# Side chain by side chain: a minibinder for a CHAP domain

The target is a CHAP domain-containing protein from Flavobacteriales.

Target sequence: MSSYNYSIMKHTLLIVLSLFVGSISYGQEKANGVVEYAVDHLGKKIDRGECWDLVAFALDDVEAEWQSPFDFGEKINYKTTALQPGDIISFDGVKFESDNGYVTFPMHYAIVYKVTDKDHLTILHQNHNQKKVVQTLDLNLADLKKGKIQFYRVREE

Starting minibinder: MVKKILKIPYPAKNEYEERLFKYVVSMHFNDFGFDDYELDLENGELTVTIYGVSPSVDIYAEVDDNDTVRMIVYDKEEGKPPEELDVPLYALR

Structure prediction before any mutation:
């Protein structure tokens, strides 16, 4: 009798723990998948090697609800909502400038890879400096001198 | 080195077409290695201001009858033919 109950309780505990782990990962599954897709393609060319291609193929890979070409997700204001990995970035007429030089994005698209603090990001993008492969870039949002940046949150539903 | 200004007419019907047109044009400039330029779309015409271009370089761009952005770059002093890139506006999915 007690060995049956112990065995049943062990299997029940394993099933419950498995369900809890699964539940914990809800709410960011597709955002995490967007990052995973881009990381899996580091140093590789996606489609034409354009910045938009990375974002479109990542969203399609996770079957996120989005509408081509630019309805990537729900718009977020990064000043009131913390950024997270998998957020999509649209740059329009953007110039970043620091003591070490500058970066210009007249029109560009990227994926948030890492958020170090409210101003410091690492992005995943394609077609920077004529390199038509997925690569990373560190950005300090406090270096923004002109242009508009719009962030989009991947739709999980 | 000089500033060059291009004007590319395309009477986009809405904000979606405006963004699409600006992006497809930007692909051409990026692919030719122009890394310092500005895009300003107003009244159905895109003005591209390109900085740091050799005076010997001619740049031509248009949207043709097939809704394709055509761009031709020719350096009069390099002794090679004009280079051309054509990307349809609907090439994005």
């Amino acid at each position: 009798m007690s060995s049956y109950n112990y065995s049943i309780m062990k299997h029940t505990l394993l099933i419950v723990l498995s369900l809890f782990v699964g539940s914990i990962s809800y709410g960011q599954e597709k955002a995490n998948g967007v990052v995973e897709y881009a990381v899996d393609h580091l140093g590789k060319k996606i489609d034409r090697g354009e910045c938009w291609d990375l974002v479109a193929f990542a969203l399609d890979d996770v079957e996120a609800e989005w509408q081509s070409p630019f309805d990537f997700g729900e718009k977020i204001n990064y000043k009131t909502t913390a950024l997270q990995p998998g957020d999509i970035i649209s740059f329009d007429g953007v110039k970043f400038e620091s003591d070490n030089g500058y970066v210009t994005f007249p029109m560009h698209y990227a994926i948030v890879y890492k958020v170090t603090d409210k101003d410091h990001l690492t992005i995943l993008h394609q077609n920077h400096n004529q390199k038509k492969v997925v690569q990373t870039l560190d950005l300090n949002l406090a270096d923004l001198k002109k242009g508009k940046i719009q962030f989009y949150r991947v739709r999980e539903e | 080195m000089v500033k060059k200004i291009l004007k590319i007419p395309y009477p986009a019907k809405n904000e979606y077409e405006e963004r699409l047109f600006k992006y497809v044009v930007s692909m051409h400039f990026n692919d030719f290695g122009f890394d310092d330029y500005e895009l300003d779309l107003e009244n159905g015409e895109l003005t591209v201001t390109i900085y740091g271009v050799s005076p010997s370089v001619d740049i031509y761009a248009e949207v043709d009858d097939n809704d394709t952005v055509r761009m031709i770059v020719y350096d009069k002093e390099e002794g090679k033919p004009p280079e051309e890139l054509d990307v349809p506006l609907y090439a994005l999915r």

All structures and binding effects described here are predicted by computation rather than measured in a laboratory.

## 1. What happens when E38L removes a charge from the binder's second strand?

E38L is disfavored by the calculation. In the starting design, the binder's E38 forms a salt bridge with the target's K146. Leucine cannot pair with that positive charge and only grazes the lysine, so the change seems to give up a useful attraction with little in return. The starting design remains the parent, the design against which the next change is judged.

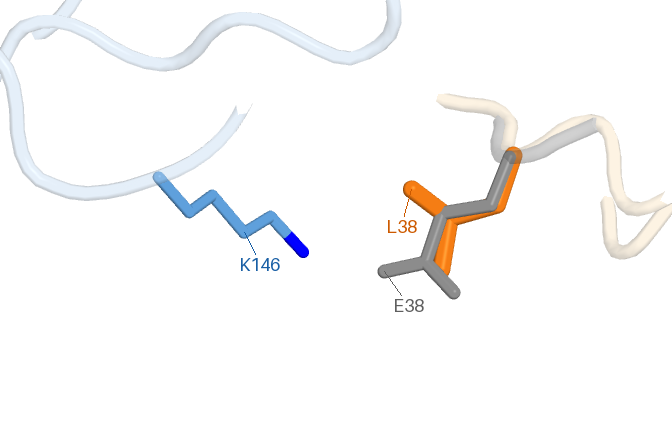
E38L beside the target's K146, with the old side chain in gray, the new one in orange and the target residue in blue. Only one of the repeated predictions is pictured each time, with dashes for its possible hydrogen bonds; the discussion ignores those that don't recur across predictions.

## 2. Does it matter if D35E lengthens an acidic loop residue?

It does: the calculation favors D35E. The binder's D35 only brushes the target's T104. Glutamate keeps the negative charge and reaches one carbon farther, brushing the target's N129 as well. Such faint contacts do not really explain the gain. The design with E35 becomes the parent.

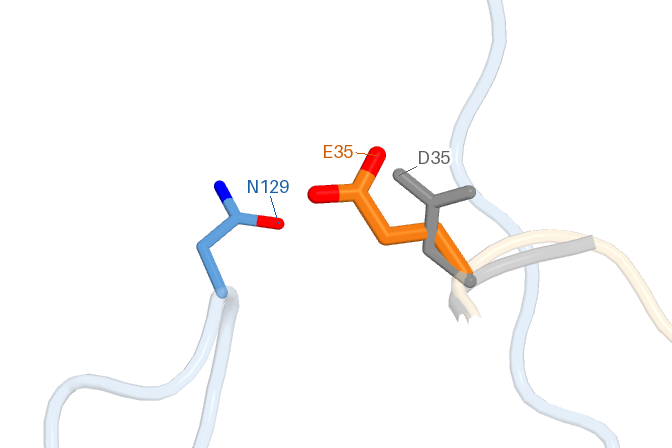
D35E and the target's N129.

## 3. What does A91I do near the binder's C terminus?

A91I is favored, and it is carried forward alongside D35E. The binder's A91, in the terminal loop, has no consistent contact with the target, whereas isoleucine packs against the target's R48. Arginine is charged at its tip, but its hydrocarbon stem offers a surface for nonpolar side chains. The added packing is the likely source of the improvement.

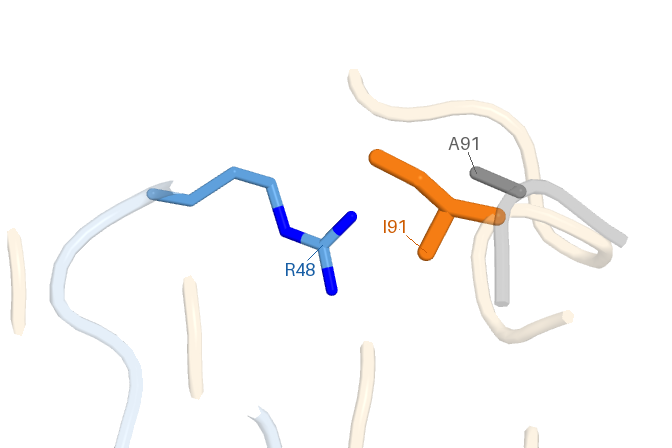
A91I and the target's R48.

## 4. Can the second strand take a new charge with L39E?

The calculation strongly disfavors L39E. In the parent, the binder's L39 rests against the target's P106, while glutamate finds no lasting contact. The binder's S26 also loses its packing against the target's M107. Proline and methionine make a nonpolar patch with nothing to offer a carboxylate, which probably accounts for the cost. L39 stays.

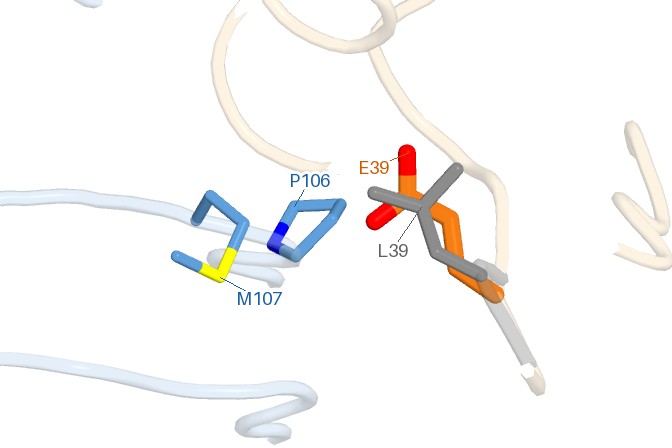
L39E with the target's P106 and M107.

## 5. How does F32M fare in the binder's first helix?

The calculation is essentially indifferent to F32M. The binder's F32 barely reaches the target's Q130, and the same is true of methionine. Exchanging an aromatic ring for a flexible, similarly hydrophobic chain appears to matter little this far out on the interface. The parent keeps F32.

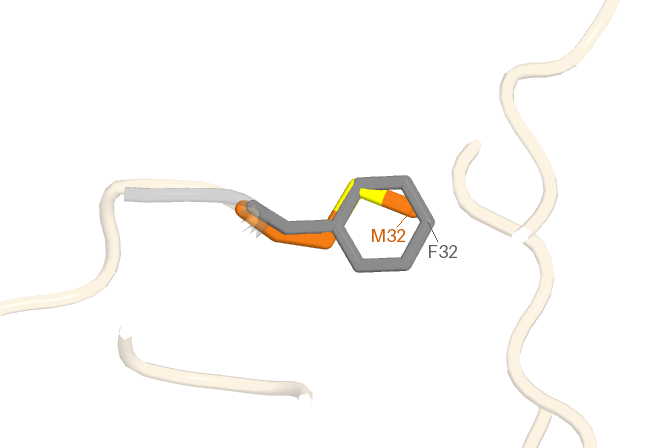
F32M, with no target residue close enough to be drawn.

## 6. What if R93W ends the binder with an aromatic ring?

R93W is heavily disfavored. The binder's R93 packs against the target's W52, forms a salt bridge with its D60 and makes a backbone hydrogen bond to its S68. Tryptophan retains only a glancing contact with S68.

The binder's L92 picks up a backbone hydrogen bond to S68, but that evidently does not compensate. Arginine seems to suit this spot because it combines a long stem for packing with a positive tip for D60, and it is retained.

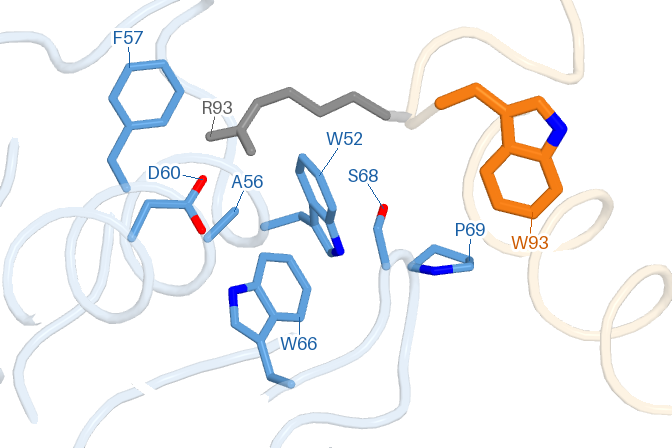
R93W among target residues including W52, D60 and S68.

## 7. What comes of making a helix residue neutral with D31T?

D31T is neither favored nor disfavored. The binder's D31 has mixed surroundings: it forms a salt bridge with the target's K132 but also lies near the target's negatively charged E50. Threonine gives up both the attraction and the repulsion, leaving light contact with the target's Q130 and K132. The two effects may roughly cancel, and the parent is unchanged.

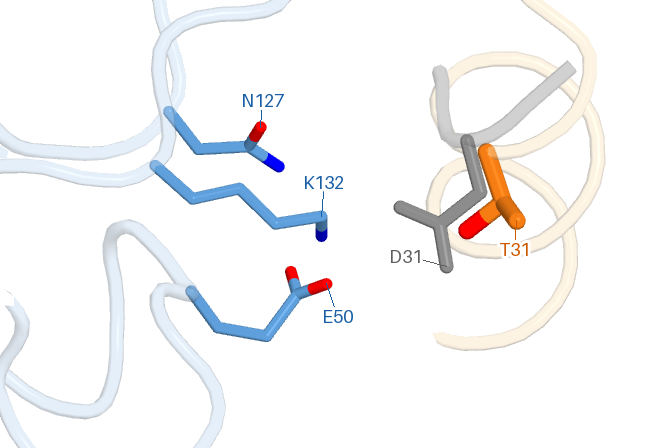
D31T with the target's E50, N127 and K132.

## 8. How does a larger ring, Y23W, sit in the first helix?

The calculation disfavors Y23W. The binder's Y23 is richly connected. It packs against the target's C51, W52, M107 and Y109, and it hydrogen bonds to the target's E50 and to the backbone of W52.

Tryptophan keeps those packing partners and leans on E50 too, but the hydrogen bonds disappear, as does the contact between the binder's S26 and the target's M107. Extra ring surface apparently cannot replace a well-placed hydroxyl, so Y23 stays.

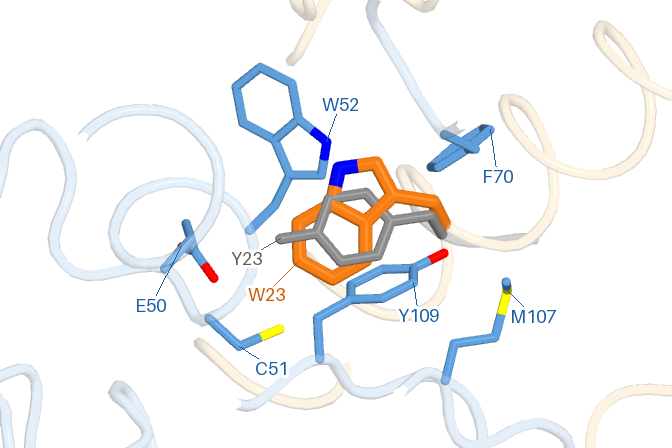
Y23W amid the target's E50, C51, W52, F70, M107 and Y109.

## 9. Is there room for L20F in the same helix?

L20F is strongly disfavored by the calculation. Leucine and phenylalanine at this binder position both just skim the target's F70, so the direct contacts do not explain the result. Elsewhere, however, the binder's L39 loses its packing against the target's P106. One possibility is that the bulkier ring disturbs how the binder's helix and strand fit together. The parent keeps L20.

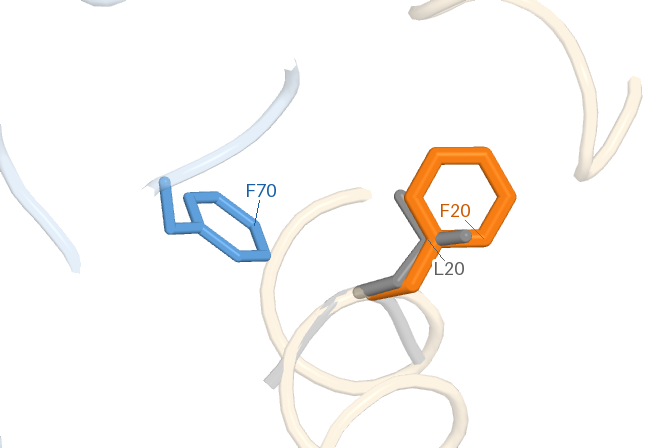
L20F near the target's F70.

## 10. What does I91Y bring to the terminal loop?

Relative to the parent, I91Y is disfavored. Like the binder's I91, tyrosine packs against the target's R48, and it adds a hydrogen bond to the target's D53. The contacts alone would suggest a gain, so they leave the outcome unexplained. A hydrogen bond to a partner that could otherwise bond with water is not necessarily worth much, and the ring may fit less comfortably than isoleucine. I91 remains.

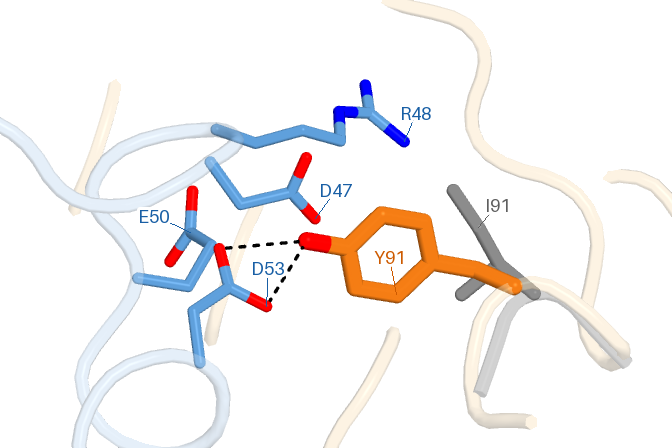
I91Y with the target's D47, R48, E50 and D53.

## 11. Does the smaller side chain of D31S make a difference?

D31S comes out about level with the parent. Serine behaves as threonine did, making slight contact with the target's Q130 and K132. The binder again loses both its salt bridge to K132 and its like-charge encounter with the target's E50. Similar results for both neutral replacements support the idea that the charge on D31 brings little net benefit. The parent keeps its aspartate.

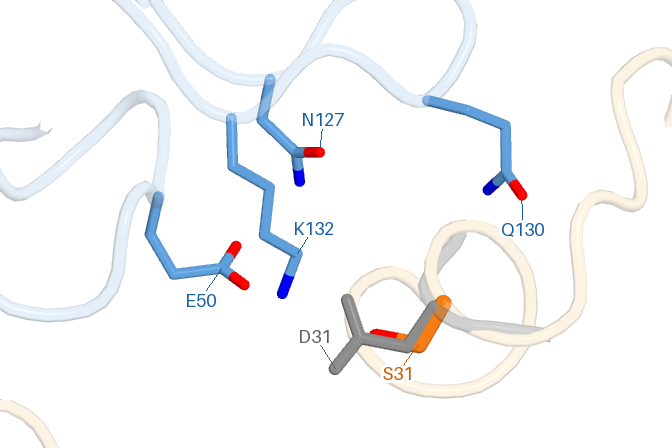
D31S with the target's E50, N127, Q130 and K132.

## 12. What does extra reach from D36E do on the second strand?

The calculation shows no real preference between D36E and the parent. The binder's D36 lightly touches the target's Y102 and T104, while the longer glutamate packs against Y102 and hydrogen bonds to it. These closer contacts bring no predicted gain, perhaps because holding a flexible, charged side chain in place has its own cost. D36E is not carried forward.

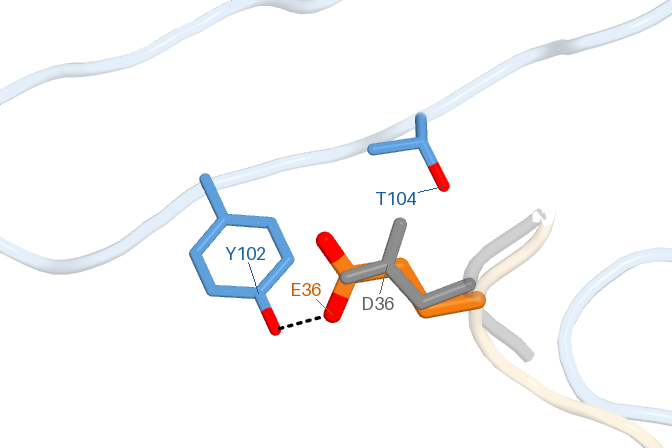
D36E beside the target's Y102 and T104.

## 13. How does I91E fare next to an arginine on the target?

I91E is sharply disfavored. An acid beside the target's R48 might seem a natural match, but no salt bridge appears in the model. Glutamate hardly touches the arginine that the binder's I91 packed against. Taken with the alanine and tyrosine results, this suggests that the position benefits most from a medium-sized nonpolar side chain. Isoleucine stays.

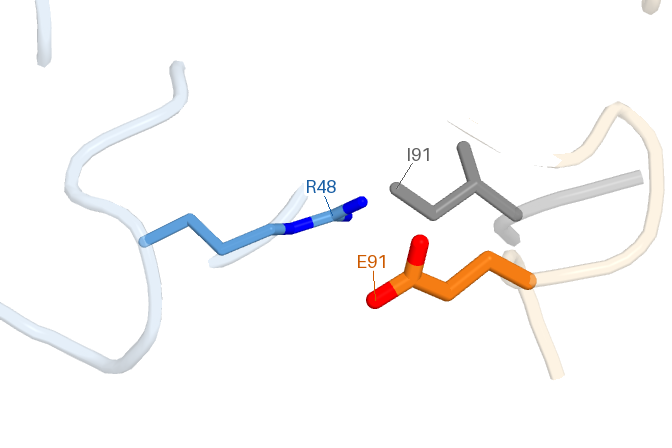
I91E and the target's R48.

## 14. What happens when Y23D swaps a ring for a short acid?

The calculation strongly disfavors Y23D, and it yields no reliable placement of the binder on the target. The new contacts therefore cannot be described. The parent's structure suggests a reason: aspartate is too short to reproduce the packing of Y23 against the target's C51, W52, M107 and Y109. It would also put a negative charge in a largely nonpolar site beside the target's E50. Y23 is kept.

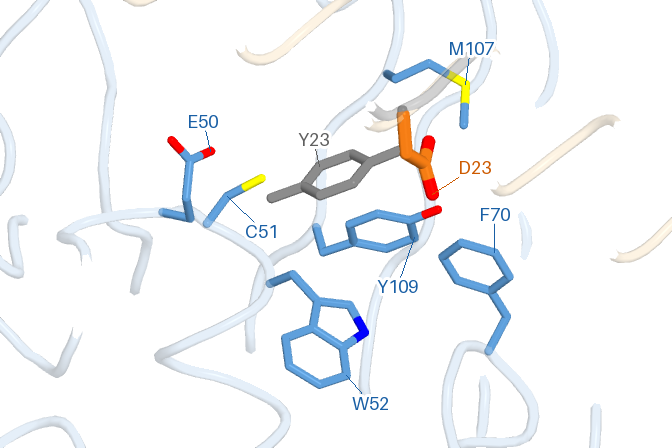
Y23D laid onto the parent's pose, with the target's E50, C51, W52, F70, M107 and Y109.

## 15. Can a purely nonpolar side chain serve here, as in Y23L?

Y23L is disfavored, though less severely than Y23D. Leucine still packs against the target's W52, M107 and Y109 and gains contact with its F70. It loses the packing against the target's C51 and the hydrogen bonds to E50 and the W52 backbone, and the binder's S26 again comes away from M107.

Across the replacements tried, nonpolar bulk seems to preserve part of the interaction, but only tyrosine supplies the hydrogen bonds as well. It stays in the parent.

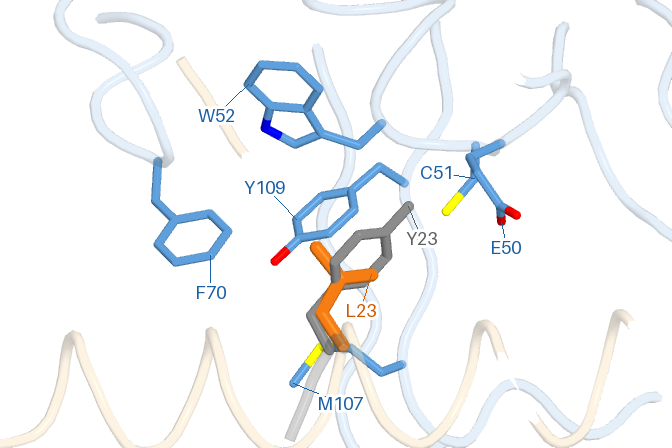
Y23L amid the target's E50, C51, W52, F70, M107 and Y109.

## 16. What does G33R do to the loop after the first helix?

The calculation comes down heavily against G33R. The binder's G33 makes only marginal contact with the target's Q130, and arginine does no more, so the contacts offer no explanation. Glycine can adopt backbone angles that strain other residues, and this loop may depend on that freedom. The parent keeps G33.

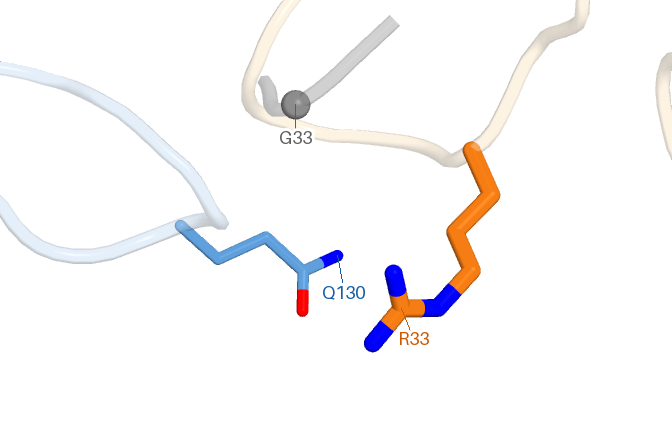
G33R near the target's Q130, with the old binder laid onto the new pose.

## 17. How does the terminal loop respond to L92H?

L92H is strongly disfavored. The binder's L92 nestles against the target's W52, P69 and F70, a cluster of nonpolar rings well suited to leucine. The more polar histidine only brushes the target's W52 and S68. The binder's I91 now packs against W52 and P69, which suggests that the loop shifts to cover part of the vacated surface. That apparently falls well short of replacing the leucine, and L92 stays.

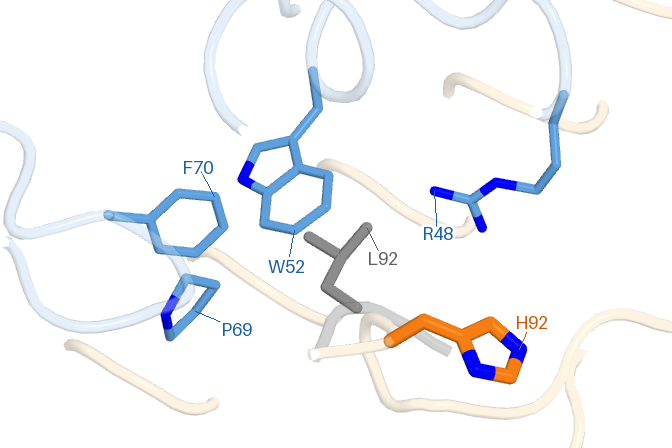
L92H with the target's R48, W52, P69 and F70.

## What does this target want from a binder?

The best design carries D35E/A91I. The calculation favors it by a wide margin over the start, and its interface is predicted with confidence.

Final sequence: MVKKILKIPYPAKNEYEERLFKYVVSMHFNDFGFEDYELDLENGELTVTIYGVSPSVDIYAEVDDNDTVRMIVYDKEEGKPPEELDVPLYILR

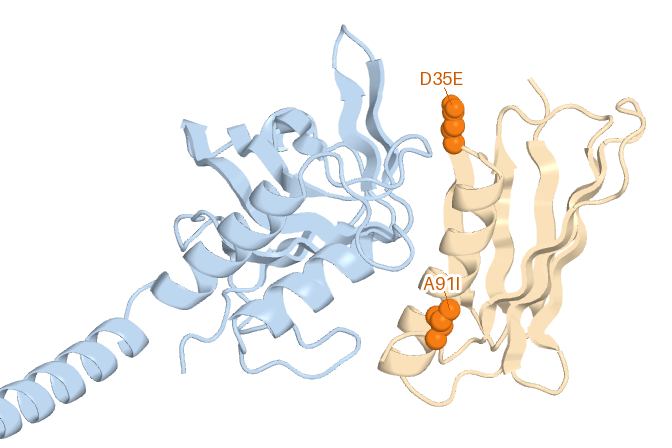
The final complex, with the target in pale blue, the binder in pale orange and the side chains changed by D35E/A91I as orange spheres.

In the binder's first helix, the predictions favor tyrosine at position 23, where it packs against the target's C51, W52, M107 and Y109 and hydrogen bonds to E50 and the W52 backbone. In the terminal loop, they favor isoleucine at 91 against the target's R48, leucine at 92 against its W52, P69 and F70, and arginine at 93 reaching its D60. On the second strand, they favor glutamate at 38 for the target's K146 and leucine at 39 for its P106. Glutamate is also preferred to aspartate at binder position 35, for reasons the contacts leave unclear.

Other binder residues contribute contacts but were never varied. R19 packs against the target's F70, K22 pairs with its D92, K22 and S26 rest on its M107, M27 lies against its E50, and Y37 meets its P106. Binder positions 31, 32 and 36 tolerate the modest changes tried.

The predictions argue against putting acids at the binder's packing positions 23, 39 and 91, placing histidine at 92, or giving up the salt bridges from 38 and 93. They also favor keeping L20 and G33 over the bulkier residues tried, even though both scarcely touch the target. An extra hydrogen bond, as with I91Y or D36E, is not in itself enough to improve predicted binding.